# Designing a minibinder against YehT

The target was YehT, a probable transcriptional regulatory protein from Capnocytophaga, possibly represented here by one domain. Its site combined a helical face, bearing both hydrophobic and charged side chains, with neighboring loops. All structures and binding outcomes here were computed, not measured.

Target sequence: MNCLIIDDEPLARIGMERLIRQYSNLKVVGTFKNAVGVTDFLKKNEVHLLFLDIEMPGINGLELAKILPEQTLVIFTTAYSQYALESYEVDALDYLVKPITPERFKKAIAKAESYHQLLSEQKTDLEATDAQYISIRANRRNYRIAHSDILYIEALKDYVIIHTFTDRYITWINLKNIHSQLPESVFVRVNKSYVVNIQHISSYTHQFVYIGDTEIPIGRTYEVIEKLGN

Starting binder, 89 residues: GSSSSGFVSSGGNRPATPEELKDALKQLQKLLKEGKTDPYFETYFQIFIDEFKKTFPDLDDALKFIEKVLKDDPKALEIIKKKTKKEYQ

Predicted complex (target, then binder):
């Protein structure tokens, strides 16, 4: 993956280049001390990921993010405390508090690599239906996803993956909270990591539900079979 | 051409310019004024000194550069000079 570093602080830029060199396979294709010229650079060069400082003179990082290409991933950096920044993490891939530790950097890069792979597998446009919908925010976009299009939802540590017929949607929410926004008669939690749409279960046993080729285990404390019988 | 844009470099492993090192010293000075001493300041000082040694391998030249940049702030100058001397030993 090709990346940019955008930060007005020289030691933050130098430090980020060292982290990238030591702990990733990312290629730095440019560094910027402010937002001037970034959009023109993106037109001329293939860039997959921005490390973007929020606190810059002139146009701040949040303003710049609004005009980036939709497929460009963003990891924000900031000197603000993590608690004050939770509301901003809803829209970004990750959020790094300076000075950035190797452990936090590696976690953010793992997310970026996972998201980049999933985006490269996406092939079709989303079409709205008249069915009931859930609204999610992912990678700086709002999506309306019909309940009938959702096959299952998978939890991964800090986010969920919504698997549909055509696409996968990655959003920063825990499994319990997204499940609460869905009809309980249709969406059943089968273990700590999965919520399934019972209308798309192709077969099941006492130990597994199957959605197409996907096998999902039923947790010991989950009474899934009784809900499928109703 | 990069003076009219925010562009700094095409990436890769290159030494910092004297202008970048001047700005880095000003960044360290600001951290000291804000009371950010440990571990925040120590992390950025280590990034600075590792890069600074590439451009100024001789301690006397290094101290002259630091003195020139920080002459208006004796407290920051003394702290940064002391830590720089320790790193060149």

The binder's N-terminal loop lay along target Thr31 to Val36, while its first two helices surrounded target Leu11. Each candidate was made by editing the template, the best binder so far, and was compared with it.

## The loop and helices around target Leu11

The first candidate was G12L+Q27N+K85I. Binder Gly12 grazed target Glu17, Gln27 packed against target Glu9 to Leu11, and Lys85 had no steady partner. With these edits, predicted binding was reduced, and the template stayed. Leu12 reached target Glu17 and Arg21, but the shorter Asn27 lost its packing on Glu9. Ile85 made no lasting contact, and the cause of the decline remained unclear.

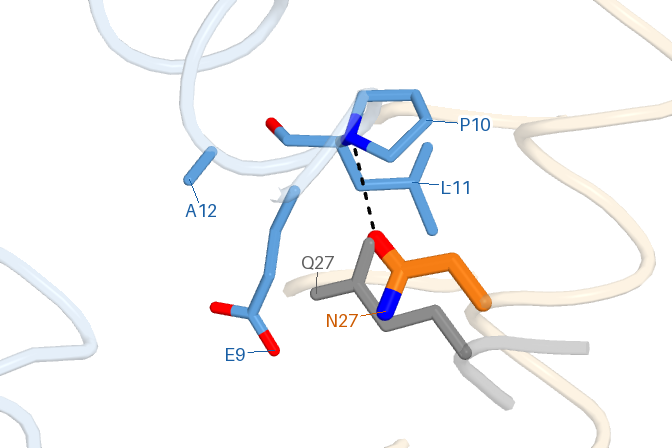
Q27N beside target Glu9 to Ala12, with the old side chain gray, the new one orange and target residues blue. Here and below, any dashes link polar atoms that lie close in one sampled model; only those that persist from model to model count as bonds in the text.

In G6A+Y40F+E51Q, binder Gly6 had made backbone hydrogen bonds to target Lys33 and Val36, Tyr40 had rested on Lys98 and Pro99, and Glu51 had paired with Arg18. This variant behaved as a compromised binder in the model. Phe40 kept its packing and Ala6 added some, but the Val36 hydrogen bond and Glu51's salt bridge disappeared, plausibly outweighing the gain.

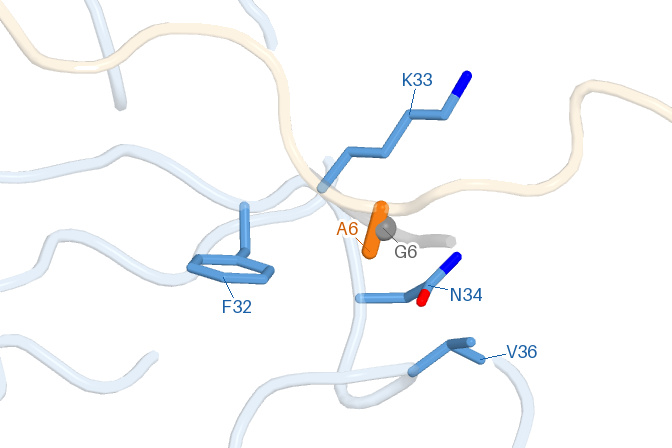
G6A beside target Phe32, Lys33, Asn34 and Val36.

A24Q+Q27N+Y40R changed binder Ala24, which touched target Leu11, together with Gln27 beside target Glu9 and Tyr40 on target Lys98 and Pro99. Predicted binding went up, and this candidate became the template. Gln24 spread across target Pro10, Leu11 and Ile14. Arg40 formed a salt bridge with target Glu9, while binder Asn27 and Tyr44 hydrogen-bonded to that same residue. Surrounding the carboxylate with donors probably offset placing Arg40 near the positive target Lys98. Since Q27N had also appeared in a weaker candidate, its value could not be judged alone.

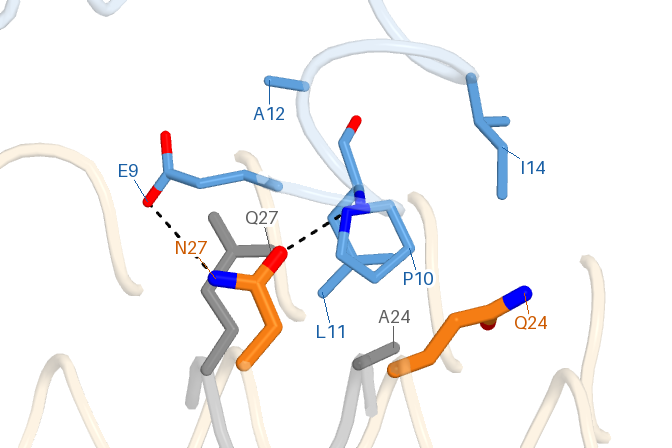
Q27N and A24Q beside target Glu9 to Ala12 and Ile14.

## Packing and polar contacts across the site

F7Y+Q24R+F48L altered binder Phe7, on target Phe32 and Phe41, along with Gln24 and Phe48, both on target Leu11. Judged against the template, its predicted hold was far looser. No reliable bound arrangement emerged. Adding a hydroxyl and a charge at hydrophobic contacts, while shrinking another, may have spoiled the fit.

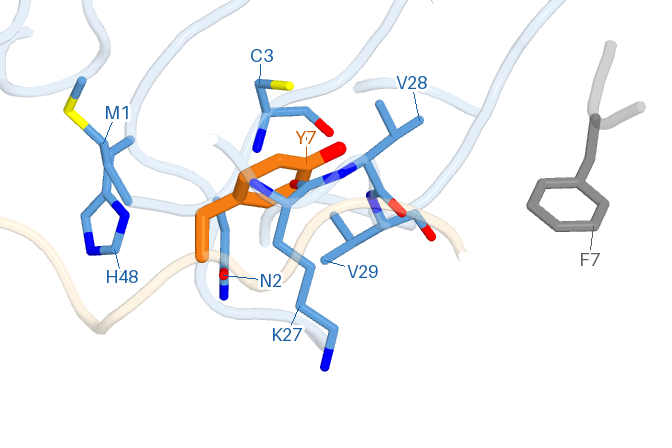
F7Y laid onto the earlier pose, with target Met1 to Cys3, Lys27 to Val29 and His48.

S5V+L31N+Y44E replaced the peripheral binder residues Ser5 and Leu31, plus Tyr44, which bonded to target Glu9 and packed on Leu11 and Ala12. With these edits, binding was presumably much reduced. The model could not place the binder with confidence. Glu44 would have exchanged a hydrogen-bond donor for a negative charge beside target Glu9, a likely repulsion.

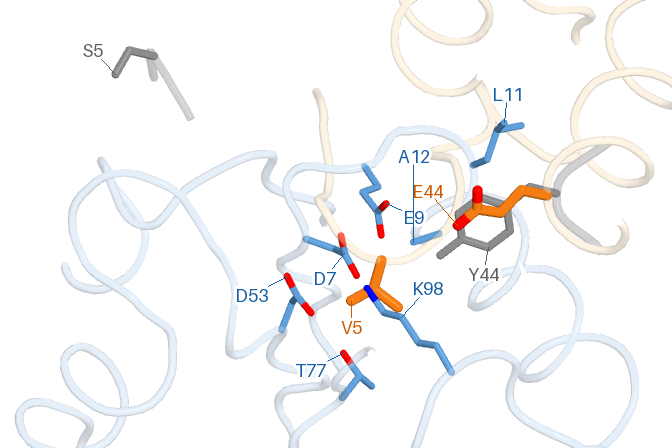
Y44E and S5V laid onto the earlier pose, with target residues including Glu9, Leu11, Ala12 and Lys98.

In G11K+T43N+I47V, binder Gly11 had skimmed target Glu17, Thr43 had touched Pro99, and Ile47 had covered Leu11, Ile14 and Arg18. The variant was modelled as a severely compromised binder. Its position was uncertain. Valine perhaps filled the hydrophobic patch less well, though either accompanying edit could have contributed.

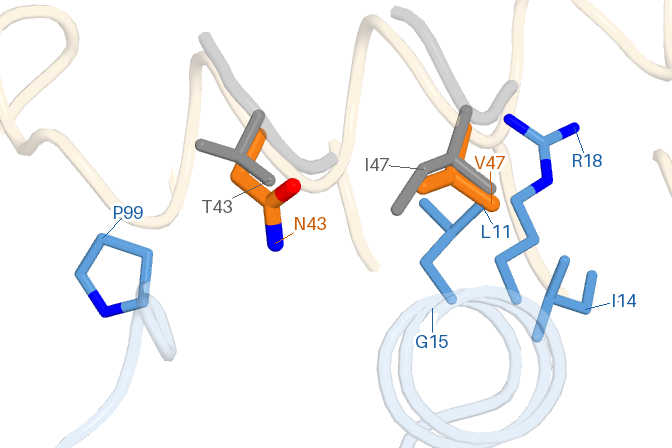
I47V and T43N laid onto the earlier pose, with target Leu11, Ile14, Gly15, Arg18 and Pro99.

S5D+G6K+E51R changed binder Ser5 and Gly6, beside target Lys33 and Val36, and Glu51, paired with target Arg18. Predicted binding fell sharply, with no dependable docking. Both new positive charges would have faced positive target residues, an unpromising match.

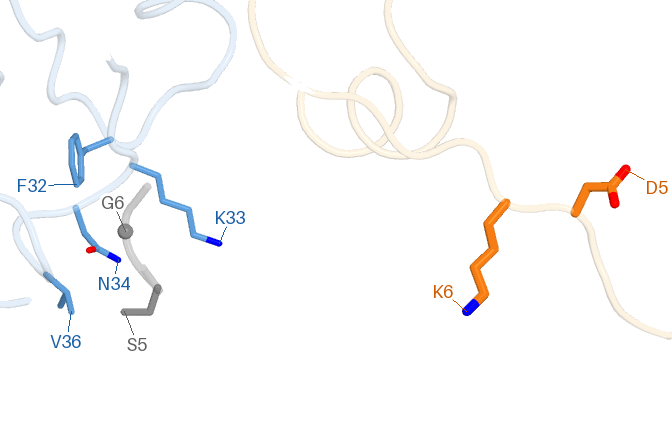
G6K and S5D laid onto the earlier pose, with target Phe32 to Asn34 and Val36.

Q24N+R40G+E51N shortened binder Gln24, on the target's Leu11 patch, and replaced Arg40 and Glu51, the partners of target Glu9 and Arg18. Its computed hold was much looser than the template's, and the complex was poorly defined. Neither replacement could sustain a salt bridge, and glycine may also have destabilized the second helix.

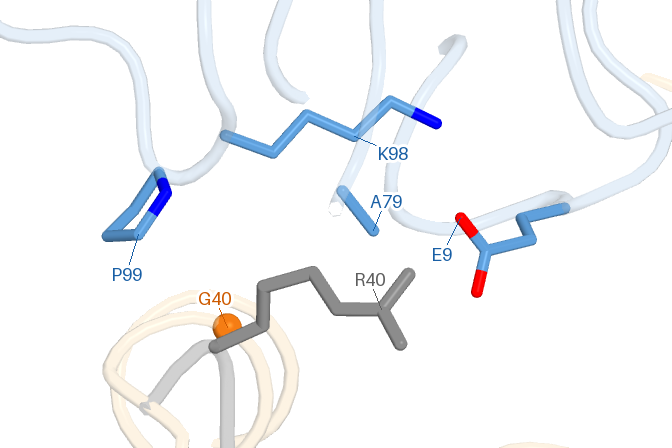
R40G laid onto the earlier pose, with target Glu9, Ala79, Lys98 and Pro99.

## The surroundings of target Glu9

S10L+N27H+R40D edited binder Ser10, which brushed target Val28 to Gly30, and Asn27 and Arg40, both bonded to target Glu9. With these edits, expected binding was greatly reduced. No trustworthy pose remained. Asp40 probably turned attraction to target Glu9 into repulsion, and histidine may have suited Asn27's bonding geometry poorly.

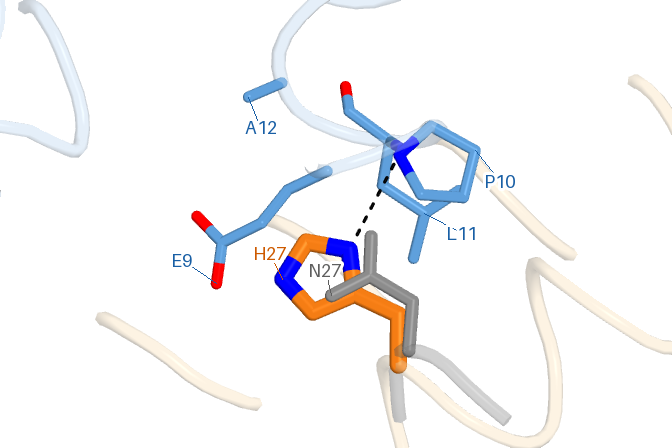
N27H beside target Glu9 to Ala12.

In G6N+S9T+R40M, binder Gly6 and Ser9 had hydrogen-bonded along the target's loop, Ser9 to Thr31, while Arg40 had paired with target Glu9. This variant behaved as a much poorer binder in the prediction and lacked a convincing placement. Methionine offered length without charge, and asparagine may have restricted a backbone that relied on glycine's flexibility.

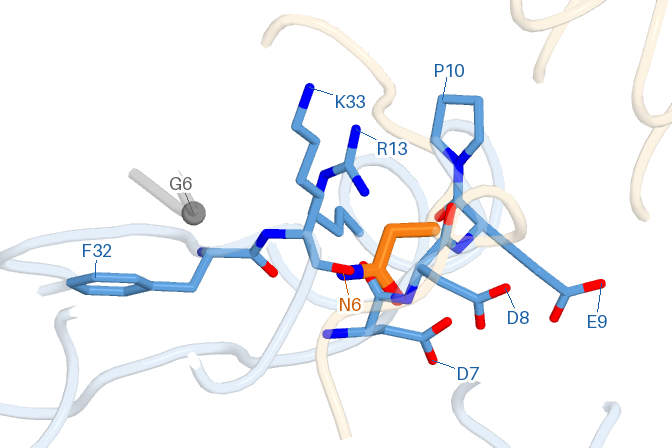
G6N laid onto the earlier pose, with target Asp7 to Pro10, Arg13, Phe32 and Lys33.

N27F+L31F+I47L changed binder Asn27, bonded to target Glu9 and the Leu11 backbone, Leu31, at Glu9's edge, and Ile47, on the Leu11 patch. Predicted binding went down steeply. Phe27 still packed but made no hydrogen bonds, Phe31 found no steady partner, and Leu47 slid from target Leu11 and Ile14 toward Gly15. Binder Arg40 and Tyr44 also lost their bonds to target Glu9, suggesting that these polar contacts depended on one another.

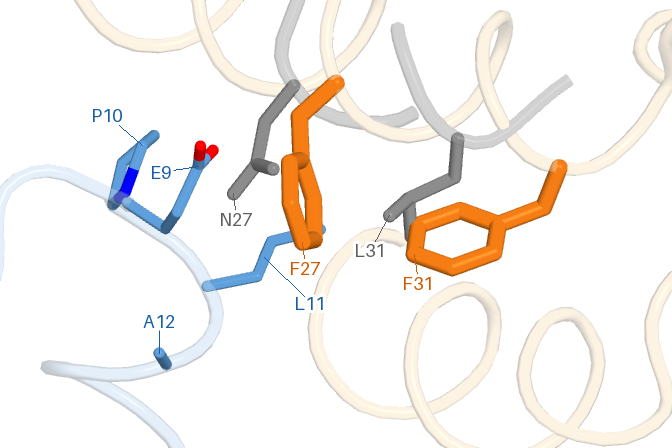
N27F and L31F beside target Glu9 to Ala12.

## The loop beside target Glu17 and Arg21

G12L+N13D+K30R replaced binder Gly12 and Asn13, which lightly touched target Arg21, and Lys30, which had no regular contact. Judged against the template, its predicted hold was firmer, and it became the new template. Leu12 lay against target Glu17, Arg18 and Arg21, whose long side chains offer nonpolar stems. Asp13 formed a salt bridge with target Arg21, while Arg30 only grazed Asp8.

The loop's contacts also shifted: binder Ser9 released target Thr31, Val8 added contacts with Thr31 and Arg13, and Ser10 bonded to Glu17. G12L had earlier belonged to a weaker candidate, so the benefit probably depended on its companions or the changed template.

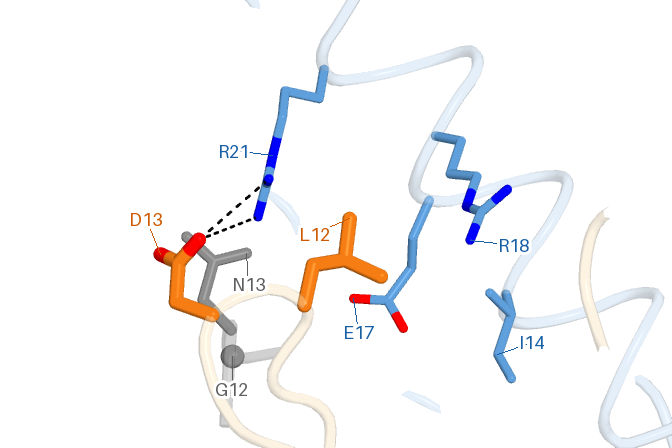
G12L and N13D, with the old binder laid onto the new pose, beside target Ile14, Glu17, Arg18 and Arg21.

## The second helix and the N-terminal loop

S10D+D23N+Y44F altered binder Ser10, bonded to target Glu17, Asp23, just touching Pro10, and Tyr44, bonded to Glu9. With these edits, binding was presumably much weakened, and the pose was unresolved. Asp10 would have set one carboxylate against another, while Phe44 lacked the hydroxyl that bonded to target Glu9.

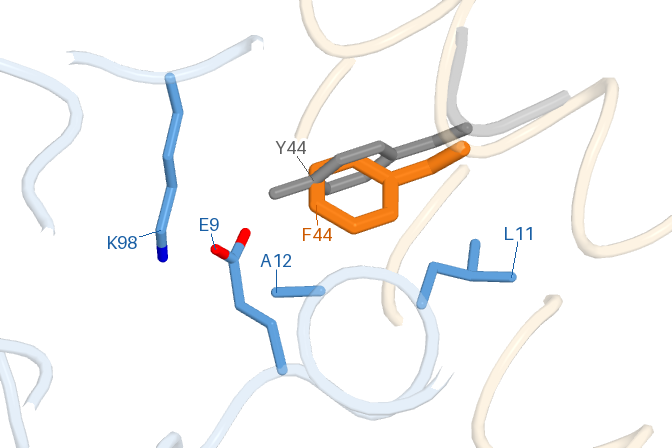
Y44F laid onto the earlier pose, with target Glu9, Leu11, Ala12 and Lys98.

In L31I+Y44M+E51L, binder Leu31 had bordered target Glu9, Tyr44 had bonded to it, and Glu51 had paired with target Arg18. The variant was computed to be a badly compromised binder, without a settled orientation. Hydrophobic replacements at 44 and 51 likely deprived charged target groups of their partners.

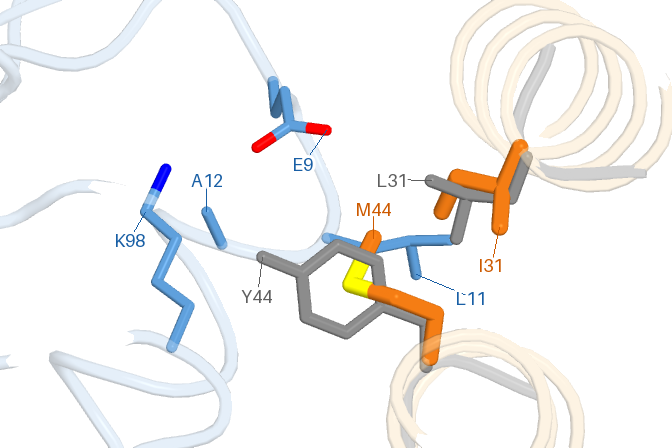
Y44M and L31I laid onto the earlier pose, with target Glu9, Leu11, Ala12 and Lys98.

V8Y+S10K+N27R enlarged binder Val8, on target Arg13, Thr31 and Lys33, Ser10, bonded to Glu17, and Asn27, bonded to Glu9. Predicted binding dropped heavily, leaving no credible arrangement. The new charges complemented the target's glutamates on paper, so crowding was a possible explanation.

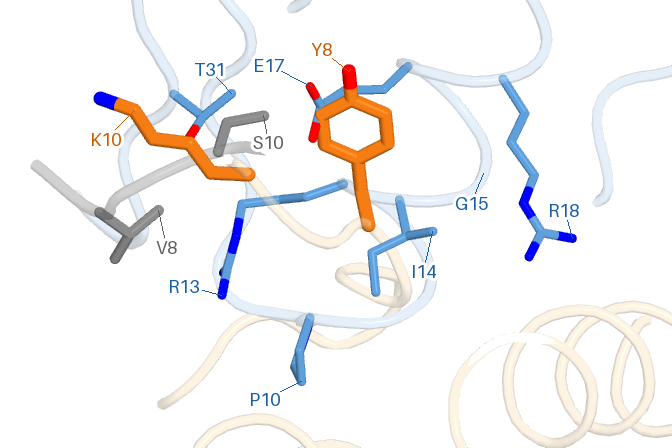
V8Y and S10K laid onto the earlier pose, with target residues including Arg13, Glu17, Arg18 and Thr31.

F7M+L12V+Y44F changed binder Phe7, on target Gly30, Phe32 and Phe41, Leu12, on Glu17, Arg18 and Arg21, and Tyr44, bonded to Glu9. Against the template, its modelled hold was far looser and its placement doubtful. Tyr44's hydroxyl was again missing, but losing an aromatic ring and shortening Leu12 could also have mattered.

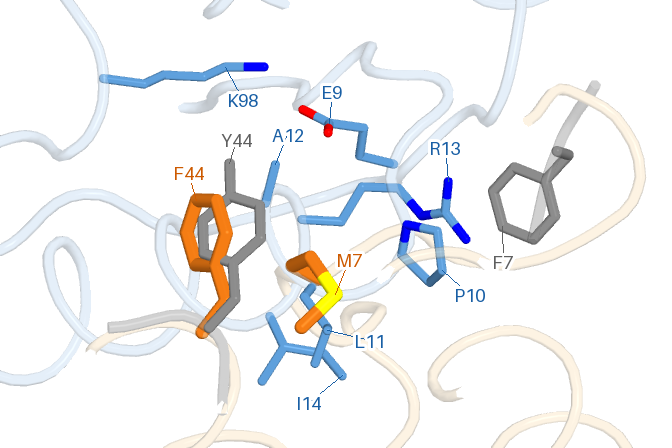
F7M and Y44F laid onto the earlier pose, with target Glu9 to Ile14 and Lys98.

G6W+P39Y+I47Y put aromatic rings in place of binder Gly6, bonded to target Lys33 and Val36, Pro39, on Pro99, and Ile47, on the Leu11 patch. With these edits, predicted binding was greatly reduced. No well-defined complex resulted, perhaps because these close contacts could not accommodate such bulk.

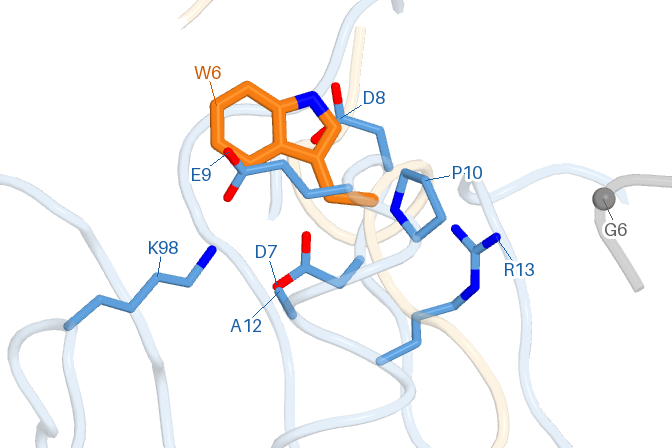
G6W laid onto the earlier pose, with target residues including Asp7 to Pro10, Ala12 and Arg13.

## What the target favors

The best design carried A24Q+Q27N+Y40R and G12L+N13D+K30R. It was predicted to bind better than the start, with a confidently modelled interface.

Final binder: GSSSSGFVSSGLDRPATPEELKDQLKNLQRLLKEGKTDPRFETYFQIFIDEFKKTFPDLDDALKFIEKVLKDDPKALEIIKKKTKKEYQ

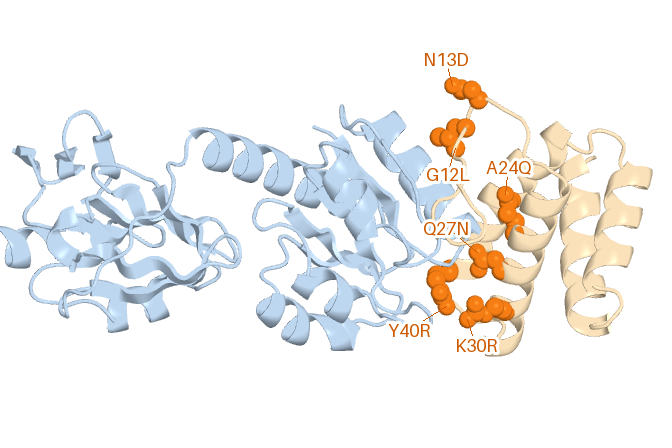
The final complex, with the target pale blue, the binder pale orange and side chains differing from the start as orange spheres.

Because edits came in groups, individual preferences remained inferences. The predictions favored close packing around target Leu11 and Ile14, supplied by binder Gln24, Leu28, Ile47 and Phe48. Around target Glu9 they favored a compact amide at binder position 27, arginine at 40 and tyrosine with its hydroxyl at 44. Acidic binder residues suited the target's arginines: Asp50 and Glu51 for Arg18, and Asp13 for Arg21.

In the binder's loop, the predictions favored glycine at 6, phenylalanine at 7, valine at 8, a small hydrogen-bonding residue at 10 and, alongside Asp13, leucine at 12. They disfavored candidates that removed partners of target Glu9 or Arg18, replaced a complementary partner with a like charge, reshaped binder Ile47, or added bulk where the loop's backbone met the target.